Side-Chain Replacements in a Nanobody Directed at Ribosome Hibernation Promoting Factor

The target is bacterial ribosome hibernation promoting factor.

Target sequence: MVQSRVVNLNITFRNTESTEAIKTYAQEKISNCLKKYIHHDVEVYLVLLIEKNRHIADISFHVDGADFTCKEESENLYASIDKLVSALGNQMRKHKEKLTSHHAQR

Starting nanobody, numbered sequentially along the chain: QVQLQESGGGLVQAGGSLRLSCTVSGRTGDYDAIGWFRQAAGKGREFVAAMLWKLGFTYHTDSVKGRFTISKDSAKNTMYLQMNSLKPEDTAVYYCAHENNSNGNFKPSYFGNWGQGTQVTVSS

Structure prediction before any mutation:
């Protein structure tokens, strides 16, 4: 059993003040999502931005030869992080399925 | 409208424990917070801990992290604050409060509904 120990999440707040509660929420949600798929060190970049009523969560990282990016928005940063994690999980699952399918075709 | 009622305060010696309860009634939104604040004599209300009510996410201020634990019994619509290793500095009136659509910045001014408060006194 290999658990990702270092999903190193780098969080930038834009047009809003940083809060430790939001940082903690993002760390927990994103780490729990990614540890299912990533079993080694990776640098992950999250931007949290507020523009009027748009609360935007935007994540990017490079792992195992692939780029992953995901951007979601809503009327609340917690909600945007939740949507982001759901979308990211779908991307990671599809990527894993491509790798598994590619090997089976050989 | 959300209504809040605290209970469980009292007098306790330093090093002791207390558990506060907050009964939450009324309709809450998906990202609403219920939090604990405290107010020592002559001071303003300060944040202690909060929970995103429906999601269960919890957050504690640094000064109480490891000593205080916030939790919920969903069947009873009741939030708890378990306070261990109490210090005289923890003496205050403890309030339960509600924030609609939380922004993660737990300032008292963002909380629109408050309980009546319960006194906690920690003797040395």
């Amino acid at each position: 059993m290999v658990q990702s120990r270092v999903v190193n999440l780098n969080i930038t707040f834009r047009n809003t003040e940083s809060t430790e509660a939001i940082k903690t929420y993002a760390q927990e949600k994103i780490s729990n999502c990614l540890k299912k798929y990533i079993h080694h060190d990776v640098e992950v970049y999250l931007v949290l931005l507020i523009e009027k009523n748009r609360h935007i969560a935007d994540i990017s990282f490079h792992v195992d030869g692939a780029d992953f990016t995901c951007k979601e928005e809503s009327e609340n940063l917690y909600a945007s992080i939740d949507k982001l994690v759901s979308a990211l999980g779908n991307q990671m699952r599809k990527h894993k399925e491509k790798l598994t399918s590619h090997h089976a075709q050989r | 409208q959300v209504q809040l009622q605290e209970s469980g305060g009292g007098l306790v010696q330093a090093g002791g424990s207390l558990r506060l309860s907050c009964t939450v009634s009324g309709r809450t939104g998906d990202y609403d917070a219920i939090g604990w604040f405290r107010q020592a004599a002559g001071k303003g209300r300060e944040f202690v801990a909060a929970m995103l009510w429906k999601l269960g996410f919890t957050y504690h201020t640094d000064s109480v992290k490891g000593r205080f634990t916030i939790s919920k019994d969903s069947a009873k619509n009741t939030m708890y604050l378990q306070m261990n290793s109490l210090k005289p500095e923890d003496t205050a009136v403890y309030y339960c409060a509600h924030e609609n659509n939380s922004n993660g910045n737990f300032k008292p001014s963002y909380f629109g509904n408050w309980g009546q408060g319960t006194q906690v006194t920690v003797s040395s």

All structures and binding outcomes here are computed predictions, with no affinity measurements behind them.

Trial 1. The binder's Leu52, a CDR2 residue resting against target Tyr25 and Tyr78, changes to Phe, and Ser102 in CDR3, whose backbone hydrogen-bonds to target Asn76, to Thr. Predicted affinity is lower, so the starting design remains the running best. Both new residues keep the same partners, and the contacts do not explain the loss.

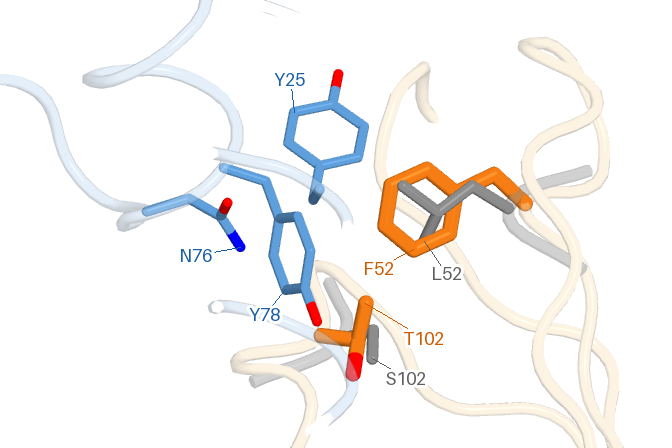
Leu52 to Phe and Ser102 to Thr, with old side chains gray, new ones orange, and target Tyr25, Asn76 and Tyr78 blue. Only one of the repeated predictions is pictured each time, with dashes for its possible hydrogen bonds; a bond that most other predictions lack is treated as absent in the text.

Trial 2. The replacements are Tyr59 to Asp in CDR2 and Ser102 to Gly. The tyrosine lies against target Glu20 and Ala21, while the serine backbone bonds to target Asn76. The pair is predicted to weaken binding greatly and is dropped. No reliable pose emerges, but a carboxylate near Glu20 may be repelled, and glycine may loosen CDR3.

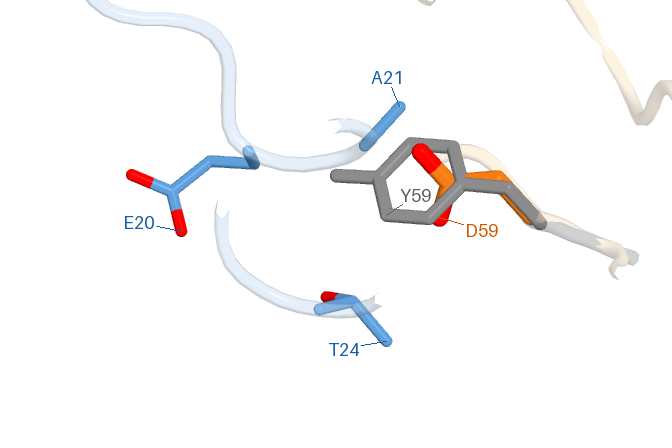
Tyr59 to Asp, overlaid on the earlier pose, with target Glu20, Ala21 and Thr24.

Trial 3. Phe57 to Ile alters a CDR2 ring that meets the target helix at Thr24 and Tyr25, and Asn103 to His alters a CDR3 residue that grazes target Thr19, Ile22 and Tyr78. Predicted affinity is far lower, and neither is kept. The complex cannot be modelled confidently; isoleucine possibly covers the helix less well than a flat ring.

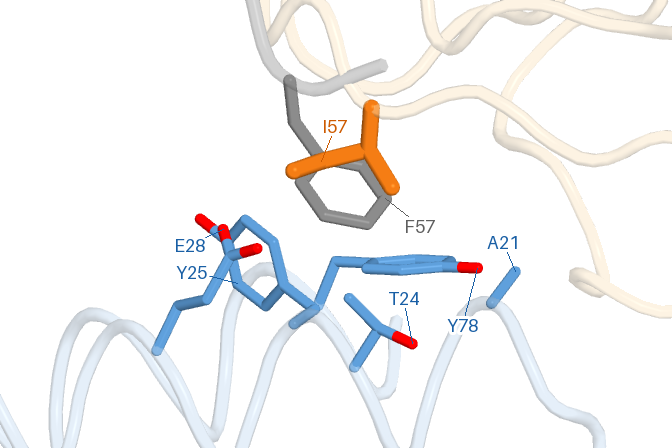
Phe57 to Ile among target Ala21, Thr24, Tyr25, Glu28 and Tyr78.

Trial 4. CDR3 receives Ser102 to Ala and Lys107 to Arg. The serine bonds to target Asn76 through its backbone, and the lysine has no stable partner. Predicted affinity is higher, making this the running best. Ala102 preserves the backbone bond, and Arg107 forms a salt bridge with target Glu17. That bridge is a plausible source of the gain, although neither replacement is tested alone.

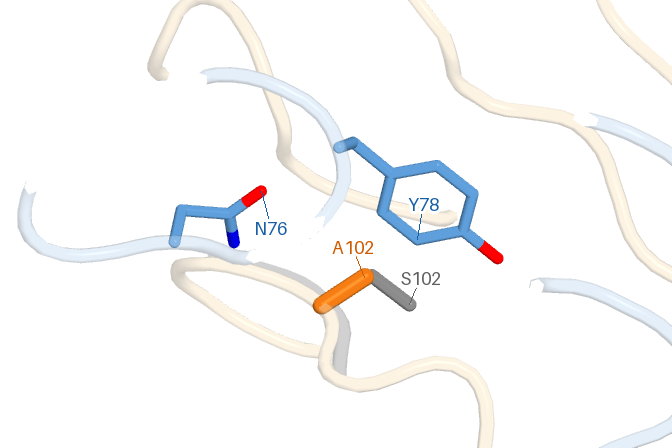
Ser102 to Ala beside target Asn76 and Tyr78.

Trial 5. Tyr31 to Met in CDR1 accompanies Asn105 to Lys in CDR3. The tyrosine sits against target Asn76, Tyr78 and Ala79 and hydrogen-bonds to Asp82; the asparagine hydrogen-bonds to target Glu17. Binding is predicted to weaken sharply, so the running best stands. The variant's placement is uncertain, though methionine lacks both the ring and the hydroxyl that the tyrosine appears to use.

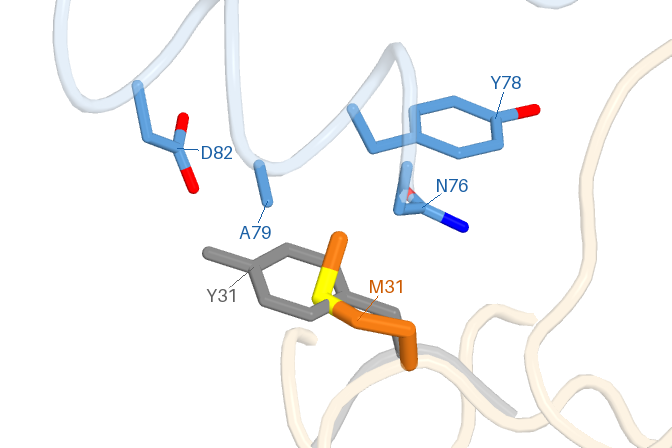
Tyr31 to Met, overlaid on the earlier pose, with target Asn76, Tyr78, Ala79 and Asp82.

Trial 6. The sole replacement is Asn105 to Tyr, at the residue hydrogen-bonded to target Glu17. It is predicted to strengthen binding and is carried forward. Tyr105 hydrogen-bonds to target Thr16 and the Glu17 backbone while lying against Glu17 and Thr19. Elsewhere, binder Tyr31 gains packing against target Asp82, and binder Gly104 a backbone hydrogen bond to target Thr19. Tyrosine probably suits this polar target loop because it combines a broad surface with hydrogen bonding.

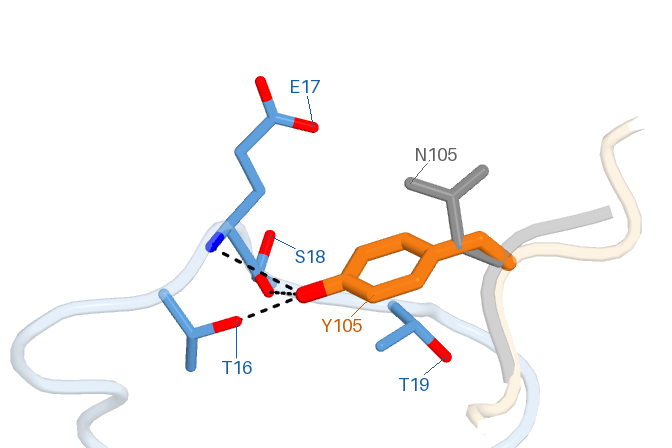
Asn105 to Tyr along target Thr16, Glu17, Ser18 and Thr19.

Trial 7. Leu55 to Arg in CDR2 comes with Asn101 to Ser and Ser109 to Glu in CDR3. Leu55 only brushes target Tyr25 and Asp82, Asn101 rests on target Asn76 and hydrogen-bonds to it and to the Glu75 backbone, and Ser109 has no lasting contact. With predicted affinity higher, all three enter the running best. Arg55 forms a salt bridge with Asp82, Ser101 keeps just the Asn76 bond, and Glu109 remains unengaged. The new charge pair may outweigh the lost contacts, but the contributions cannot be separated.

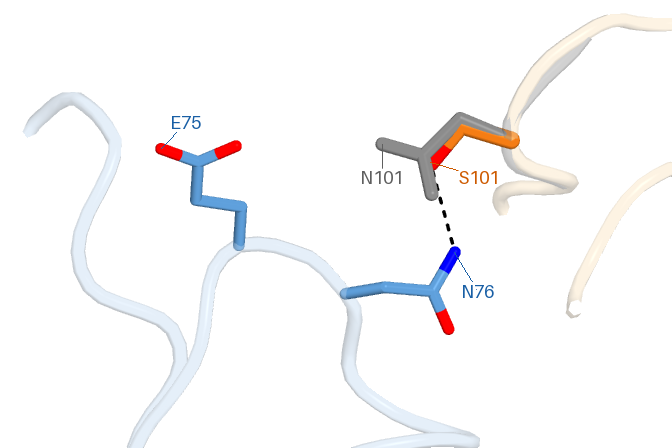
Asn101 to Ser beside target Glu75 and Asn76.

Trial 8. The binder takes Tyr31 to Trp, Gly104 to Ser and Arg107 to Glu. The old residues engage, respectively, the target patch from Asn76 to Asp82, Thr19 and Glu17. Predicted affinity is much lower, and the variant is discarded. Without a dependable pose the cause is uncertain, but Glu107 would turn attraction to Glu17 into repulsion, and tryptophan may be too bulky.

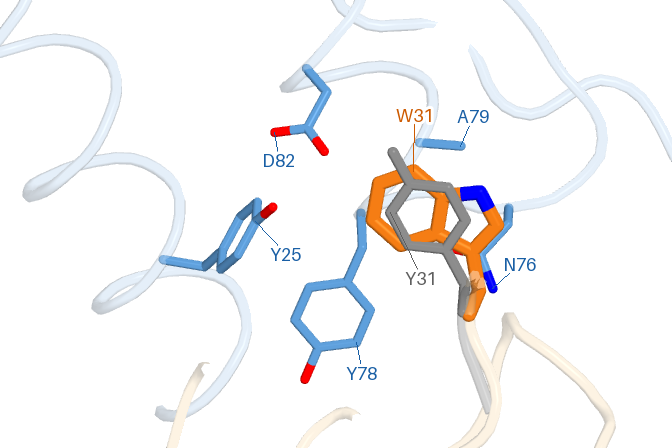
Tyr31 to Trp, overlaid on the earlier pose, near target Tyr78, Ala79 and Asp82.

Trial 9. Tyr31 to Phe removes the hydroxyl from the residue hydrogen-bonded to target Asp82, while Phe106 to Leu changes a CDR3 contact with target Ala21. Together they are predicted to weaken binding and are not retained. Phe31 still lies against target Tyr78, Ala79 and Asp82 but loses the hydrogen bond and the Asn76 contact; Leu106 still reaches Ala21. The hydroxyl probably matters, although the smaller leucine may also contribute.

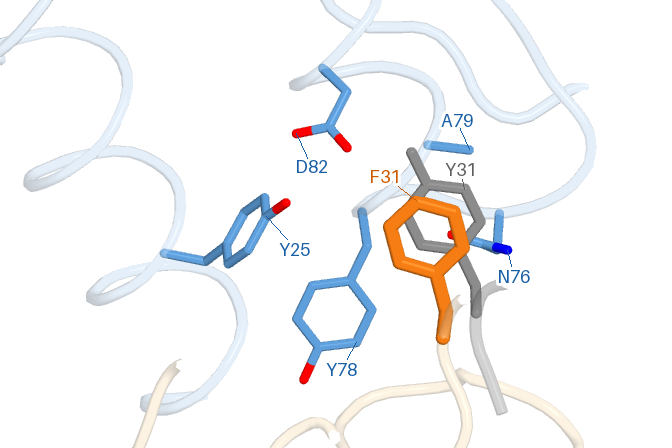
Tyr31 to Phe among target Tyr25, Asn76, Tyr78, Ala79 and Asp82.

Trial 10. Ser101 to Arg and Gly104 to Asn change residues that hydrogen-bond to target Asn76 and Thr19, respectively. Predicted affinity is far lower, leaving the running best in place. Arg101 trades its Asn76 bond for a salt bridge with target Glu75. Asn104 keeps the Thr19 bond, adds one to the target's Glu17 backbone, and presses against Thr19, Ile22 and Leu77. These richer contacts do not explain the result; replacing glycine may strain the loop.

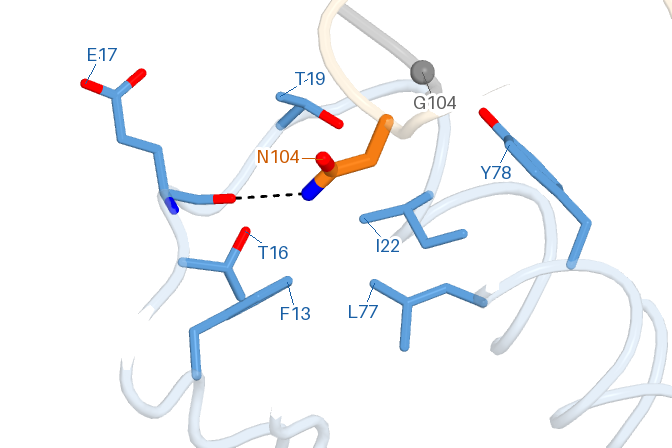
Gly104 to Asn near target Glu17, Thr19, Ile22 and Leu77.

Trial 11. Three binder rings are exchanged: Tyr31 to Gly, Tyr59 to His and Phe106 to Ile. The first covers the target surface around Tyr78 and Asp82, the second Glu20 and Ala21, and the third Ala21. The combination is predicted to weaken binding severely and is set aside. No trustworthy pose results, plausibly because so much packing surface disappears at once.

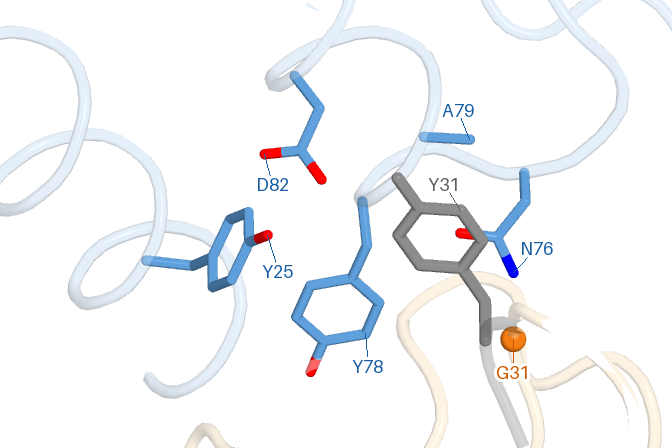
Tyr31 to Gly, overlaid on the earlier pose, near target Asn76, Tyr78 and Asp82.

Trial 12. The replacements are Leu52 to Met, Gly104 to Ser and Tyr105 to Arg. On the target, the leucine touches Tyr25 and Tyr78, the glycine Thr19, and the tyrosine Thr16, Glu17 and Thr19. Predicted affinity is much lower, and none is adopted. Met52 keeps its partners, but Ser104 moves its backbone bond to Tyr78, and Arg105 retains only the Thr16 bond. Binder Tyr59 gains target Thr24, whereas binder Phe57 and Ala102 lose contacts with target Tyr78 and Asn76, respectively, suggesting a wider shift in the fit.

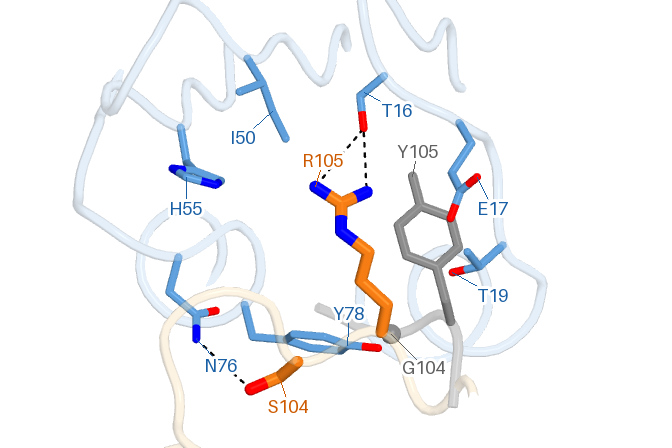
Tyr105 to Arg and Gly104 to Ser with target Thr16, Glu17, Thr19 and Tyr78.

Trial 13. Tyr59 to Leu alters the contact with target Glu20 and Ala21, and Ala102 to Pro alters a residue that touches target Tyr78 and bonds through its backbone to Asn76. Binding is predicted to weaken greatly, so both are dropped. Leu59 reaches only Ala21, and Pro102 only Tyr78. Binder Ser101 and Gly104 also lose their hydrogen bonds, although Asn103 gains one to target His55. Proline, which is rigid and has no backbone NH, probably disturbs this network.

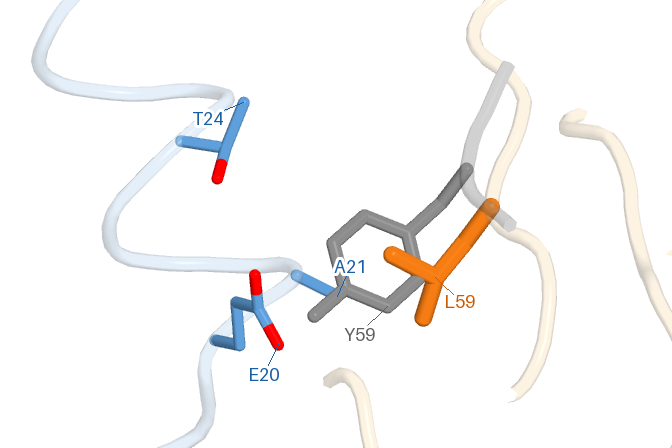
Tyr59 to Leu beside target Glu20, Ala21 and Thr24.

Trial 14. Tyr31 to Asn changes the binder's hydrogen-bonding partner for target Asp82. With it come Phe57 to Tyr, against target Thr24, Tyr25 and Tyr78, and Tyr59 to Met, against target Glu20 and Ala21. The running best stays, as predicted affinity is far lower. The new contacts cannot be assigned with confidence, but losing two aromatic rings is a possible cause.

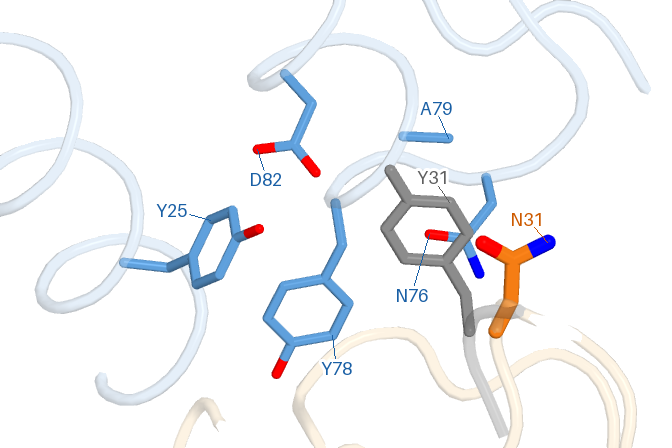
Tyr31 to Asn, overlaid on the earlier pose, near target Tyr78, Ala79 and Asp82.

Trial 15. Tyr31 to Arg, Tyr59 to His and Phe106 to Leu revisit the ring beside target Asp82 and the two that meet target Ala21. These replacements are predicted to weaken binding sharply and are rejected. No convincing pose is found. Arginine could in principle pair with Asp82, but charge apparently cannot make up for the altered packing.

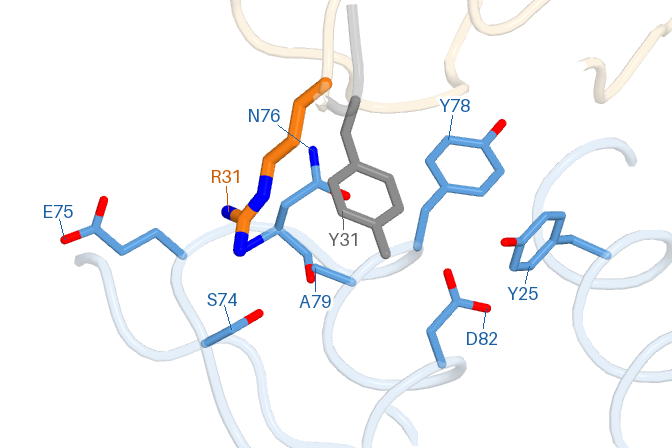
Tyr31 to Arg, overlaid on the earlier pose, near target Glu75, Tyr78 and Asp82.

Trial 16. Arg55 to Ser, Ser101 to His and Gly104 to Asn affect the salt bridge to target Asp82 and the hydrogen bonds to target Asn76 and Thr19. Predicted affinity is much lower, and the running best is unchanged. Ser55 has no stable partner, His101 merely skims target Glu75 and Asn76, and binder Phe57 loses target Tyr78. Asn104 keeps the Thr19 bond, adds bonds to target Thr16 and the Glu17 backbone, and touches Ile22 and Leu77, seemingly without offsetting those losses.

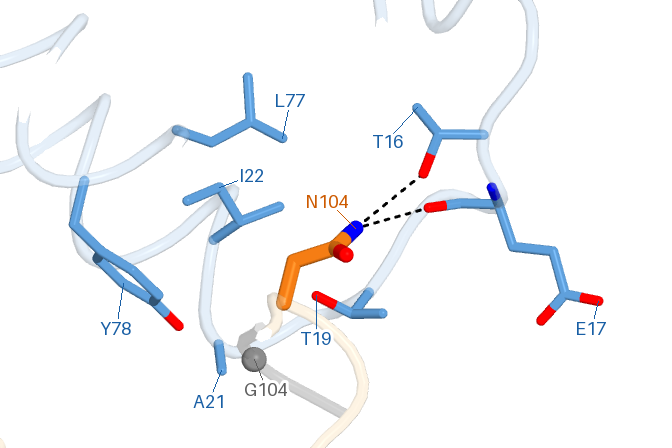
Gly104 to Asn among target Thr16, Glu17, Thr19, Ile22 and Leu77.

The overall best is the design from trial 7, which carries Leu55 to Arg, Asn101 to Ser, Ser102 to Ala, Asn105 to Tyr, Lys107 to Arg and Ser109 to Glu. Its predicted affinity is far higher than that of the starting design, and its interface is modelled with confidence.

Final sequence: QVQLQESGGGLVQAGGSLRLSCTVSGRTGDYDAIGWFRQAAGKGREFVAAMLWKRGFTYHTDSVKGRFTISKDSAKNTMYLQMNSLKPEDTAVYYCAHENSANGYFRPEYFGNWGQGTQVTVSS

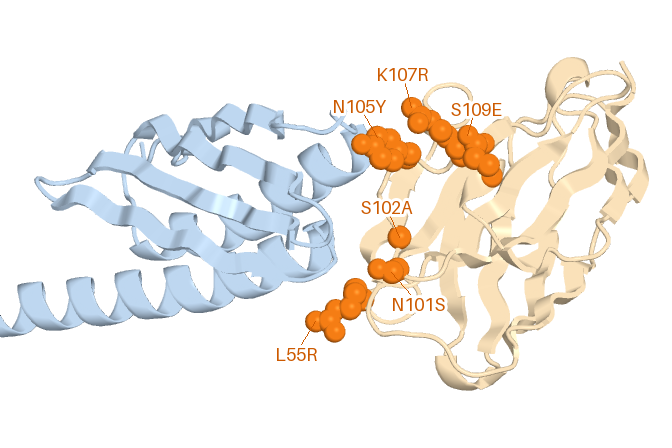
The final complex, with the target pale blue, the binder pale orange and side chains that differ from the start as orange spheres.

The predictions favor a binder that covers the target's helices with aromatic and hydrophobic side chains. Binder Tyr31 lies on target Tyr78 and Ala79 and bonds to Asp82, binder Leu52 and Phe57 meet target Tyr25 and Tyr78, and binder Tyr59 and Phe106 cover target Ala21. Around this core, the favored design places arginines at 55 and 107 to pair with target Asp82 and Glu17. Tyrosine at 105, against the target loop from Thr16 to Thr19, is the only replacement whose predicted benefit is isolated. Small residues at binder positions 101, 102 and 104 appear to suit the hydrogen bonds to target Asn76 and Thr19.

The predictions disfavor replacing the interface aromatics, putting acidic residues near target Glu17 or Glu20, placing proline at 102, and enlarging binder Gly104, even when that adds contacts. Each of these cautions rests on replacements made in combination.